Fitting a nanobody to the HrcA repressor

The surface this nanobody covers consists of two helical stretches and a short strand, with hydrophobic side chains lying among charged ones. It belongs to a Parcubacteria group protein containing a heat-inducible transcription repressor HrcA C-terminal domain, and the sequence shown may be only part of that protein. All structures and binding outcomes here are computed, and only experiments could confirm them.

Target sequence: MLIIKMETRQQEILNLVIKEYSETAEPVGSQILVEKYKLDISPAPVRMEMVELSEGGYLNQPYTSAGRVPTDKAYRFFVDQLPPGQSFRQ

Starting nanobody: QVQLQESGGGLVQPGGSLRLSCAASGFTSNVLMMSWVRQAPGEGREWVSGINIVSGRPDYADSVKGRFTIARDNVKNTLYLLMDSLKSDDTAVYYCAKLHIEDTGVFFTLGVSWGQGTQVTVSS

Co-folded model of the target and the binder:
């Protein structure tokens, strides 16, 4: 099993993007994450983390001005990281 | 309590073919990706192939690209791995893995469910 380290804040944001996208099937923006999930930070830092996740290949912007969508790399990351019975709680 | 049941493994000569199946039953979660993962004796787990449930897009590890094909039957809720041109290096236990979300309304979890595995042995 490969262990890939990702900062806790980035992983939390990635989990929330996955959760939100699984419910809406719409690209996810930072404002909705902050408002819906009651984050204690403003949208600007969240957007910066989402840009970094995109540069790492975990998120994608499907068109200009769109929010972000999880990639297959993000899903593969979780398959590689999570042995049976483990989970990330939000 | 998701149940994943693999089948279709066996003993085959190099150059042969097999079709693995993974039947899924009993679950209440959103599925993000279905995957095949294999583990050879004395080695770690190797991700082989996966299919994104929303986009339907398959992906493959470089070691199997061009020889293996992943497919899903949405009606039967069954995942397949068609393996052609098998080599001794493909000998392993093959597991079906499901990446999913469970939402309780209070929090959510990301989890991976695994089957029991099916043995593929490529030997002359």
């Amino acid at each position: 099993m490969l262990i890939i380290k990702m900062e806790t804040r980035q992983q939390e944001i990635l989990n929330l993007v996955i959760k939100e996208y699984s419910e809406t099937a719409e690209p996810v923006g930072s404002q909705i994450l902050v408002e819906k999930y009651k984050l204690d930070i403003s949208p600007a830092p969240v957007r910066m983390e989402m840009v970094e996740l995109s540069e790492g290949g975990y998120l994608n912007q499907p068109y200009t001005s769109a929010g972000r969508v999880p990639t297959d790399k993000a899903y593969r990351f979780f398959v590689d990281q999570l042995p049976p019975g483990q989970s990330f709680r939000q | 309590q998701v149940q994943l049941q693999e089948s279709g493994g066996g003993l085959v000569q190099p150059g042969g073919s097999l079709r693995l199946s993974c039947a899924a039953s009993g679950f209440t979660s959103n599925v993000l990706m279905m995957s095949w993962v294999r583990q050879a004796p004395g080695e770690g787990r190797e991700w082989v192939s996966g299919i994104n449930i929303v986009s339907g897009r398959p992906d493959y590890a470089d070691s199997v690209k061009g020889r293996f094909t992943i497919a899903r039957d949405n009606v039967k809720n069954t995942l397949y791995l068609l393996m052609d041109s098998l080599k001794s290096d493909d000998t392993a236990v093959y597991y079906c893995a499901k990446l999913h979300i469970e939402d309780t309304g209070v929090f959510f979890t990301l989890g991976v469910s695994w089957g029991q595995g099916t043995q593929v042995t490529v030997s002359s």

Numbering runs sequentially along each chain, not by an antibody scheme. The binder's CDR3 lays L99, F108 and L110 against the target's helices and forms backbone hydrogen bonds with its strand. L32 and M33 in CDR1 meet target Y75, while N52 in CDR2 hydrogen-bonds to target D72. Each trial makes one or more swaps in the current lead, the best binder so far, and is compared with it.

Trial 1 combines R57K, L99W and D103S, and predicted affinity is far lower. No reliable binding arrangement emerges. Binder L99 had rested on target Y75 and F78, D103 had formed a salt bridge with target K19, and R57 had only grazed target D72. Tryptophan's bulk or the missing charge could be responsible, but the effects cannot be separated.

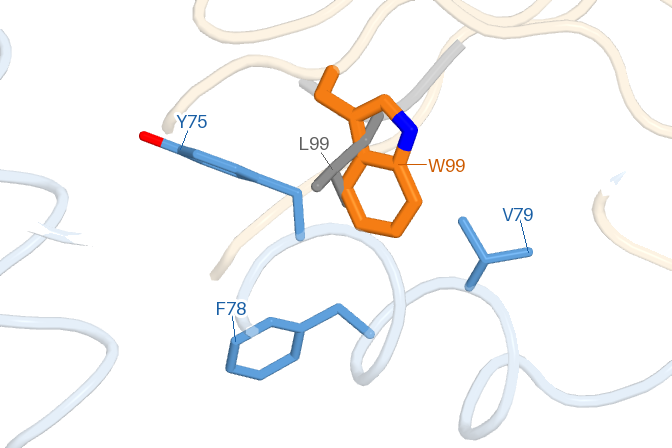
L99W near target Y75, F78 and V79, with the old side chain gray, the new one orange and target residues blue. Dashes in these pictures mark polar contacts in a single prediction; the text counts only contacts that most of the models share.

Trial 2 makes R57I, D103E and V106R, leaving predicted affinity about the same. Glutamate keeps the salt bridge to target K19, suggesting that either acidic side chain can serve. Binder position 57 still only brushes target D72, and 106 finds no lasting partner before or after. The starting design remains the current lead.

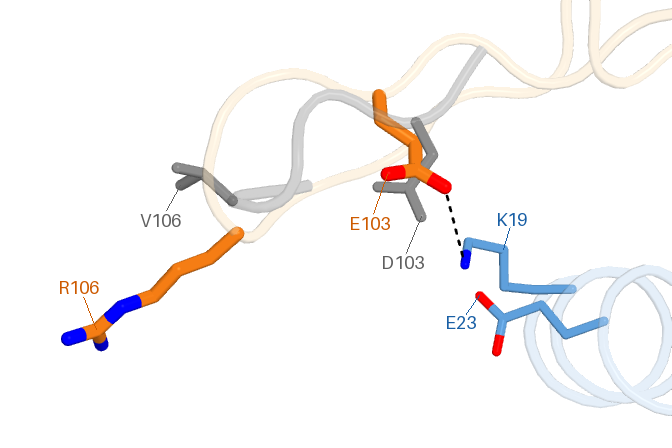
D103E and V106R, shown with target K19 and E23.

In trial 3, L110Y is predicted to bind far worse. The leucine sits against target I18 and F78 while its backbone hydrogen-bonds to target F88. With tyrosine, the binder cannot be placed with confidence, perhaps because the ring is too large for this space.

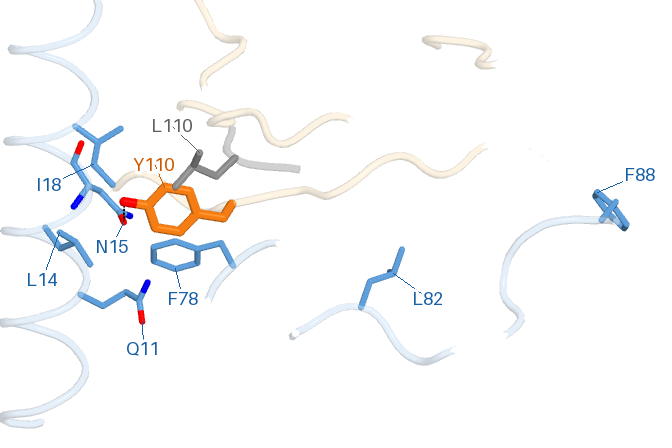
L110Y among target residues including N15, I18, F78 and F88.

Trial 4, T109N in CDR3, makes little difference to predicted affinity and is not kept. Threonine leans on target S87, whereas asparagine just reaches target N15, so the original contact appears dispensable.

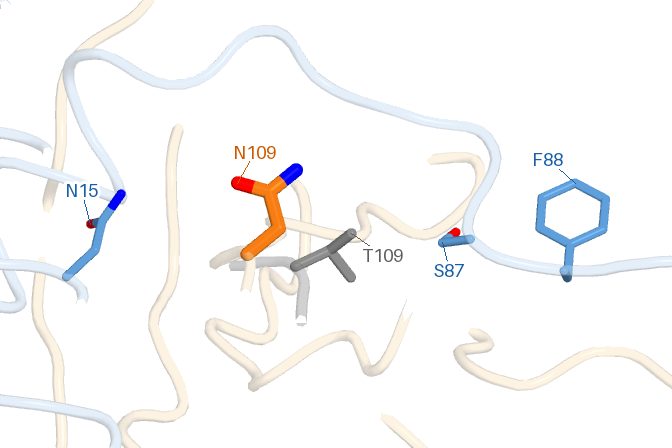
T109N beside target N15, S87 and F88.

Trial 5 introduces T104Y, and predicted affinity is higher. Neither side chain at this CDR3 position touches the target consistently, so the contacts do not explain the gain. T104Y becomes part of the current lead.

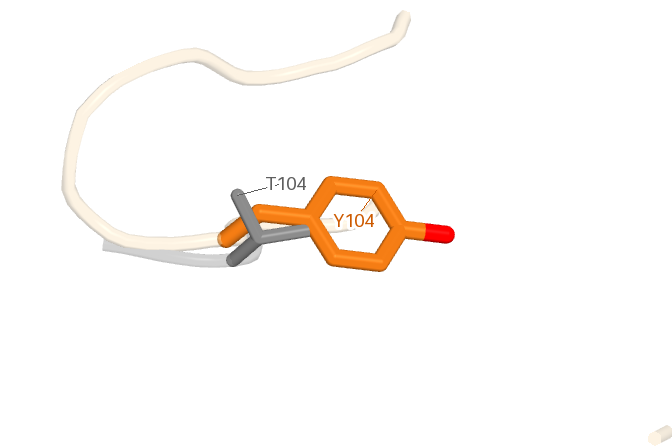
T104Y, with no target residue close enough to be drawn.

With L32K in trial 6, predicted affinity is much lower. The CDR1 leucine lies against target I18 and Y75, but lysine retains only Y75. A charged group is costly to shield from water and probably suits this hydrophobic patch poorly.

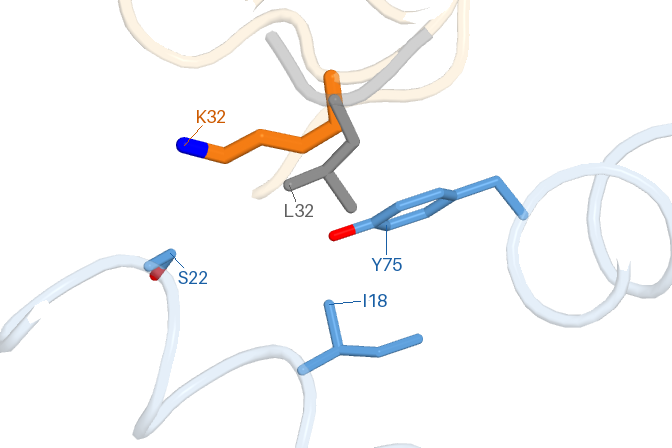
L32K near target I18, S22 and Y75.

Trial 7 tries L32Y, which is also predicted to bind far worse. Where leucine had fitted against target I18 and Y75, tyrosine gives no dependable model of the complex. Taken with the lysine result, this suggests a preference for a modest, nonpolar side chain.

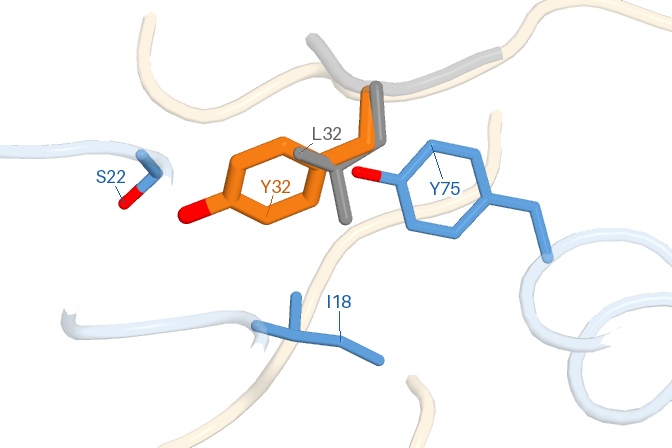
L32Y laid onto the earlier design's pose, with target I18, S22 and Y75.

Trial 8 makes D103N, and the binder is predicted to bind worse. Asparagine is about the size of aspartate but neutral, and the salt bridge to target K19 becomes a hydrogen bond. The binder no longer holds a negative charge near target E23, yet that relief apparently does not repay the lost attraction.

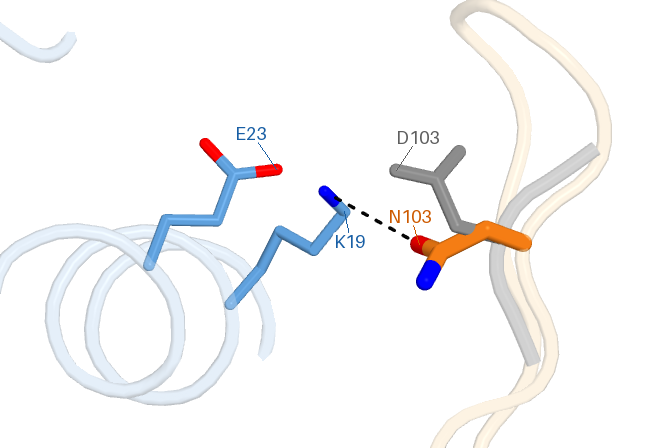
D103N beside target K19 and E23.

In trial 9, M33E gives far lower predicted affinity. Methionine touches target D72 and Y75, while glutamate keeps only Y75. Binder N52 loses its hydrogen bond to target D72, binder D59 comes near that same acid, and binder L110 leaves target I18. Repulsion among the negative charges is a plausible cause.

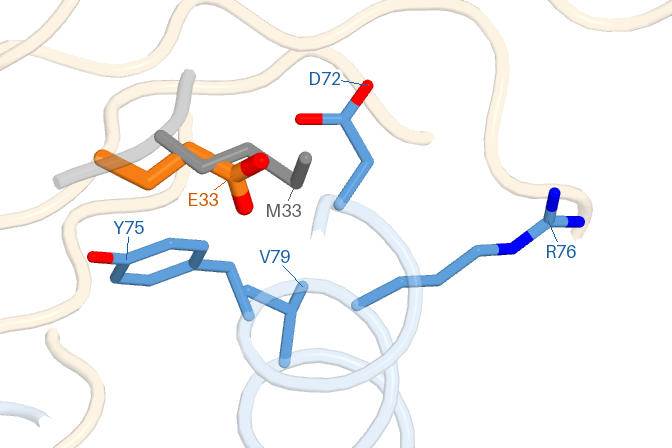
M33E with target D72, Y75, R76 and V79.

Trial 10 reverses a charge with D103R, and predicted affinity is much lower. Arginine forms a salt bridge with target E23 but brings a positive charge close to target K19. Binder L99, I101 and F107 lose their respective contacts with target F78, K19 and R89, and new framework contacts at target P83 and P84 do not compensate. The target's K19 seems the more useful partner here.

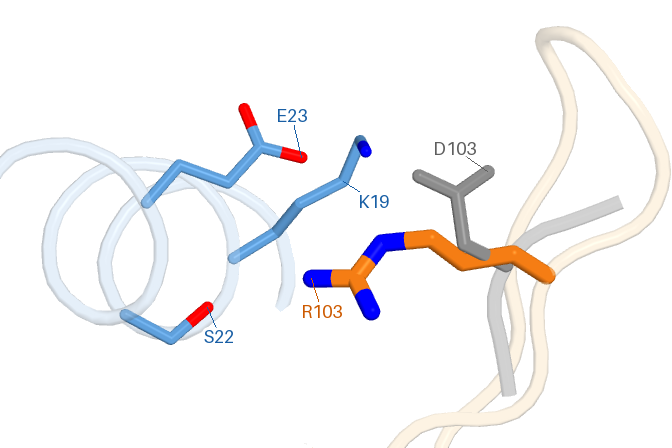
D103R near target K19, S22 and E23.

The swap in trial 11, F108S, is predicted to bind far worse. Phenylalanine spans target N15, L16, K19 and Q90, with a backbone hydrogen bond to Q90, whereas serine touches only K19. Binder D103 also loses its salt bridge, and binder F107 leaves target R89. The large ring probably both covers the surface and steadies the surrounding loop.

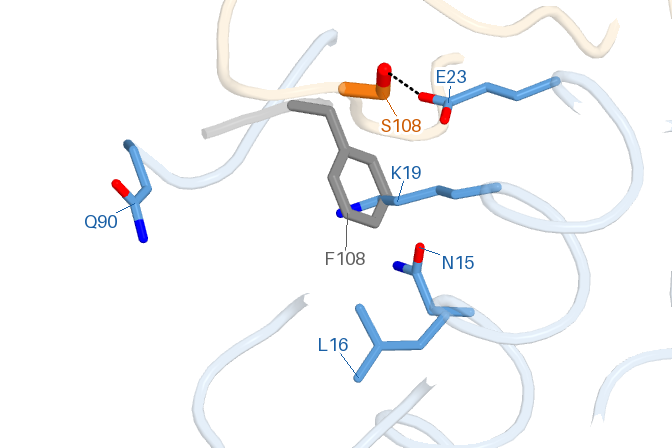
F108S among target N15, L16, K19 and Q90.

Trial 12 makes N52A, with predicted affinity essentially unchanged. A hydrogen bond to target D72 gives way to contact with target Y75. Binder V54 gains target Y21, while binder D59 approaches the like-charged target D72 and binder L110 loses target I18. Gains and losses may cancel, and the swap is not carried forward.

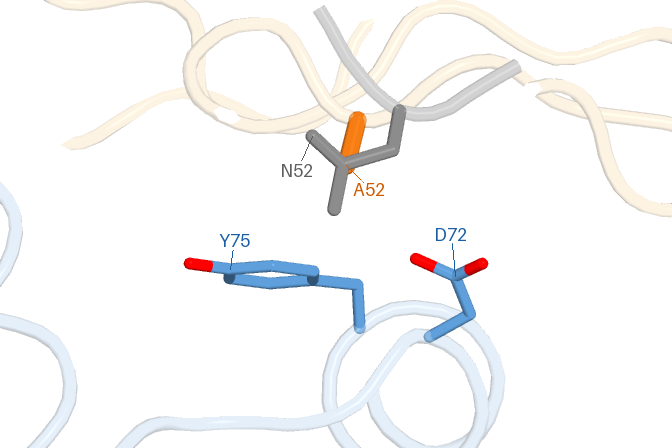
N52A beside target D72 and Y75.

Trial 13 joins R57Q, F108K and V112A, and predicted affinity is far lower. The complex is too uncertain for new contacts to be read. Losing the broad F108 ring is a likely cause, given trial 11, but binder V112 had rested on target L82, and no single swap can be blamed.

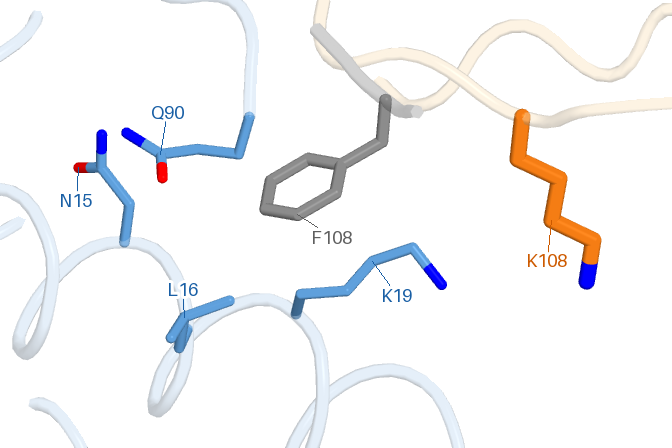
F108K laid onto the earlier design's pose, with target N15, L16, K19 and Q90.

In trial 14, L110I is predicted to bind better. Isoleucine preserves the contacts with target I18 and F78 and the backbone bond to F88, and adds target N15. Nearby, binder V112 gains target V79. The two side chains are equal in size, so branching closer to the backbone may improve the fit or favor an extended, strand-like shape. The current lead now carries T104Y and L110I.

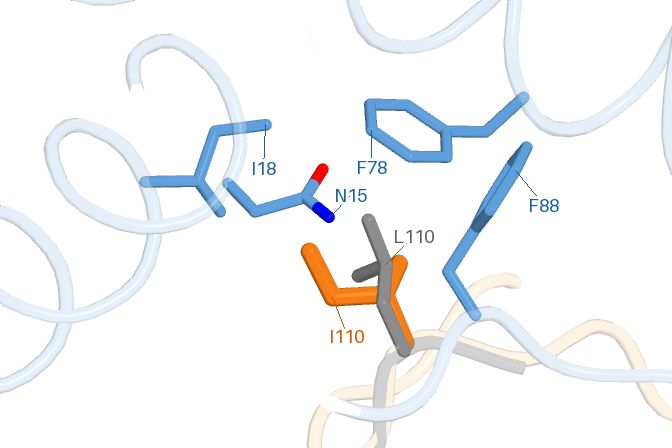
L110I among target N15, I18, F78 and F88.

Trial 15 follows with I110H, and predicted affinity is much lower. Isoleucine's fit against target N15, I18 and F78 is replaced by no trustworthy placement at all. Like tyrosine, histidine brings a flat ring with polar atoms to a site that seems to prefer branched hydrocarbon.

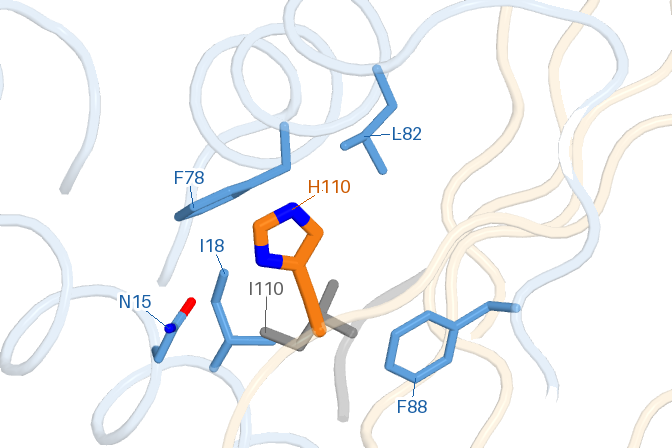
I110H near target N15, I18, F78 and F88.

Trial 16 combines L32I, F108V and I110L, giving a design predicted to bind far worse. Binder position 32 still meets target Y75, but valine loses target Q90 while keeping L16 and K19, and leucine lacks the backbone bond to target F88. The binder shifts, and its M33 and N52 lose target D72. Leucine made that backbone bond in earlier designs, so its return alone is unlikely to explain the disruption.

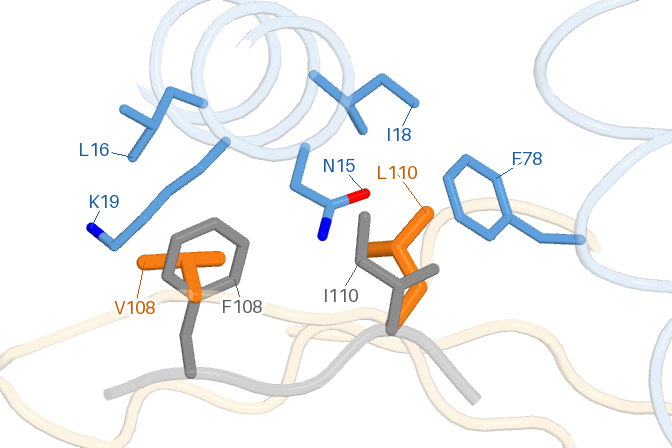
F108V and I110L with target N15, L16, I18, K19 and F78, the old binder laid onto the new pose.

With G111K in trial 17, predicted affinity holds about level. The CDR3 glycine skims target L82, Q86 and S87, and lysine settles against S87. As in trial 4, contact with that serine seems to matter little, and the current lead stands.

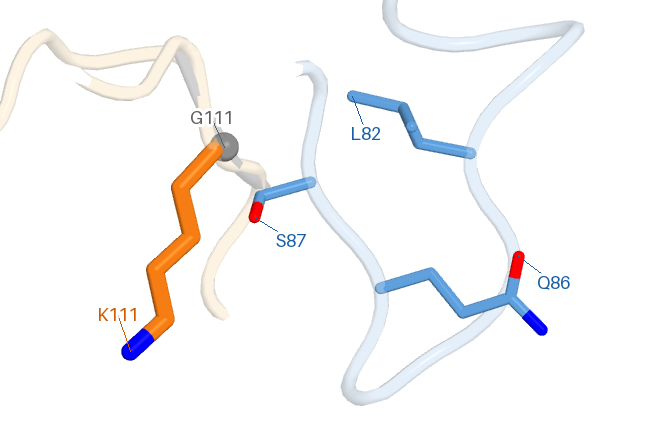
G111K beside target L82, Q86 and S87.

Trial 18 brings together M33W, N52I and D59F, and predicted affinity is higher. Tryptophan retains target D72 and Y75, isoleucine trades the D72 hydrogen bond for contact with Y75, and phenylalanine reaches D72 where aspartate had no stable partner. Binder V54 gains target Y21 and A25. Binder W114 leaves target P84 and takes over target V79 from binder W47, while binder I110 loses target I18. Broader nonpolar coverage and removal of an acid near target D72 may both help, though the credit belongs to the group. All three swaps enter the current lead.

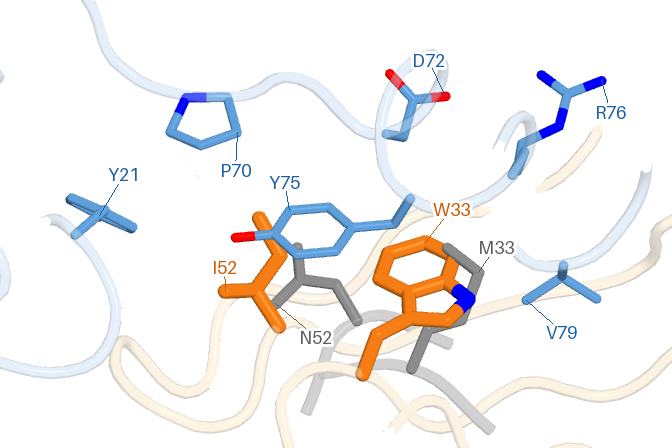
M33W and N52I with target residues including Y21, D72, Y75 and R76.

Trial 19 makes L32M, F107T and I110S, and the result is predicted to bind far worse. Methionine keeps target I18 and adds S22, but threonine loses target R89 and serine only grazes target F78 and L82. The binder moves, losing its backbone bonds to target F88 and Q90. Smaller, polar CDR3 side chains probably loosen the hold on the strand, although no swap is isolated.

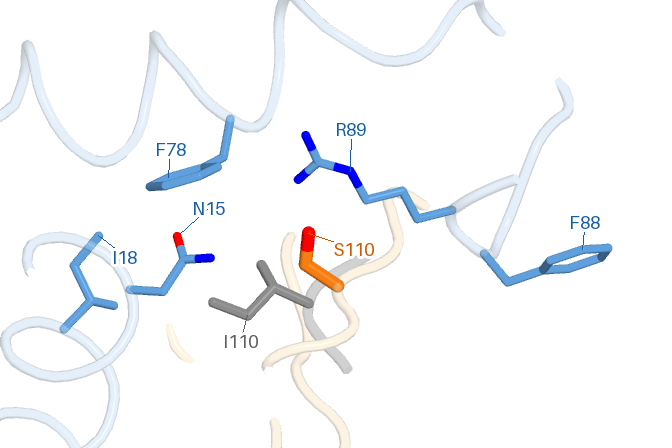
I110S near target N15, I18, F78, F88 and R89.

The best design overall comes from trial 18 and carries M33W, N52I, D59F, T104Y and L110I. It is predicted to bind far better than the start, with a confidently modelled interface.

Final nanobody: QVQLQESGGGLVQPGGSLRLSCAASGFTSNVLWMSWVRQAPGEGREWVSGIIIVSGRPFYADSVKGRFTIARDNVKNTLYLLMDSLKSDDTAVYYCAKLHIEDYGVFFTIGVSWGQGTQVTVSS

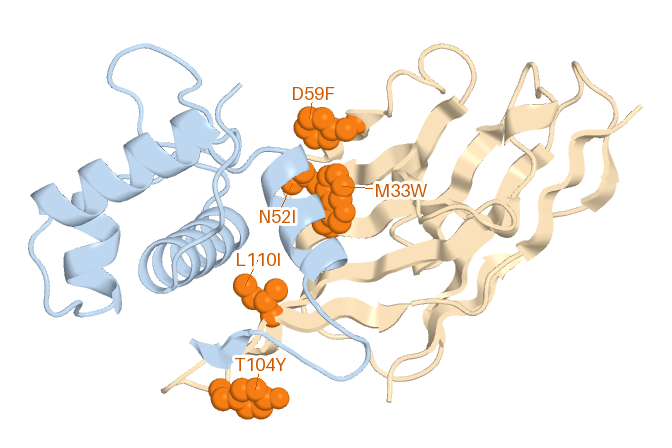
The whole final complex, with the target pale blue, the binder pale orange and side chains that differ from the start as orange spheres.

The predictions favor a binder whose CDR3 pairs with the target's strand at F88 and Q90 while covering the neighboring helices. That means a broad hydrophobic ring at binder position 108, a branched aliphatic residue at 110, preferably isoleucine, and an acid at 103 facing target K19. Leucine is retained at binder position 99, and tyrosine is favored at 104 for reasons the contacts do not reveal.

Around target I18, D72 and Y75, the predictions favor leucine at binder position 32 and the hydrophobic set W33, I52 and F59. They argue against lysine or tyrosine at binder position 32, an acid at 33, a neutral or positive replacement at 103, a small polar residue at 108, and polar rings at 110.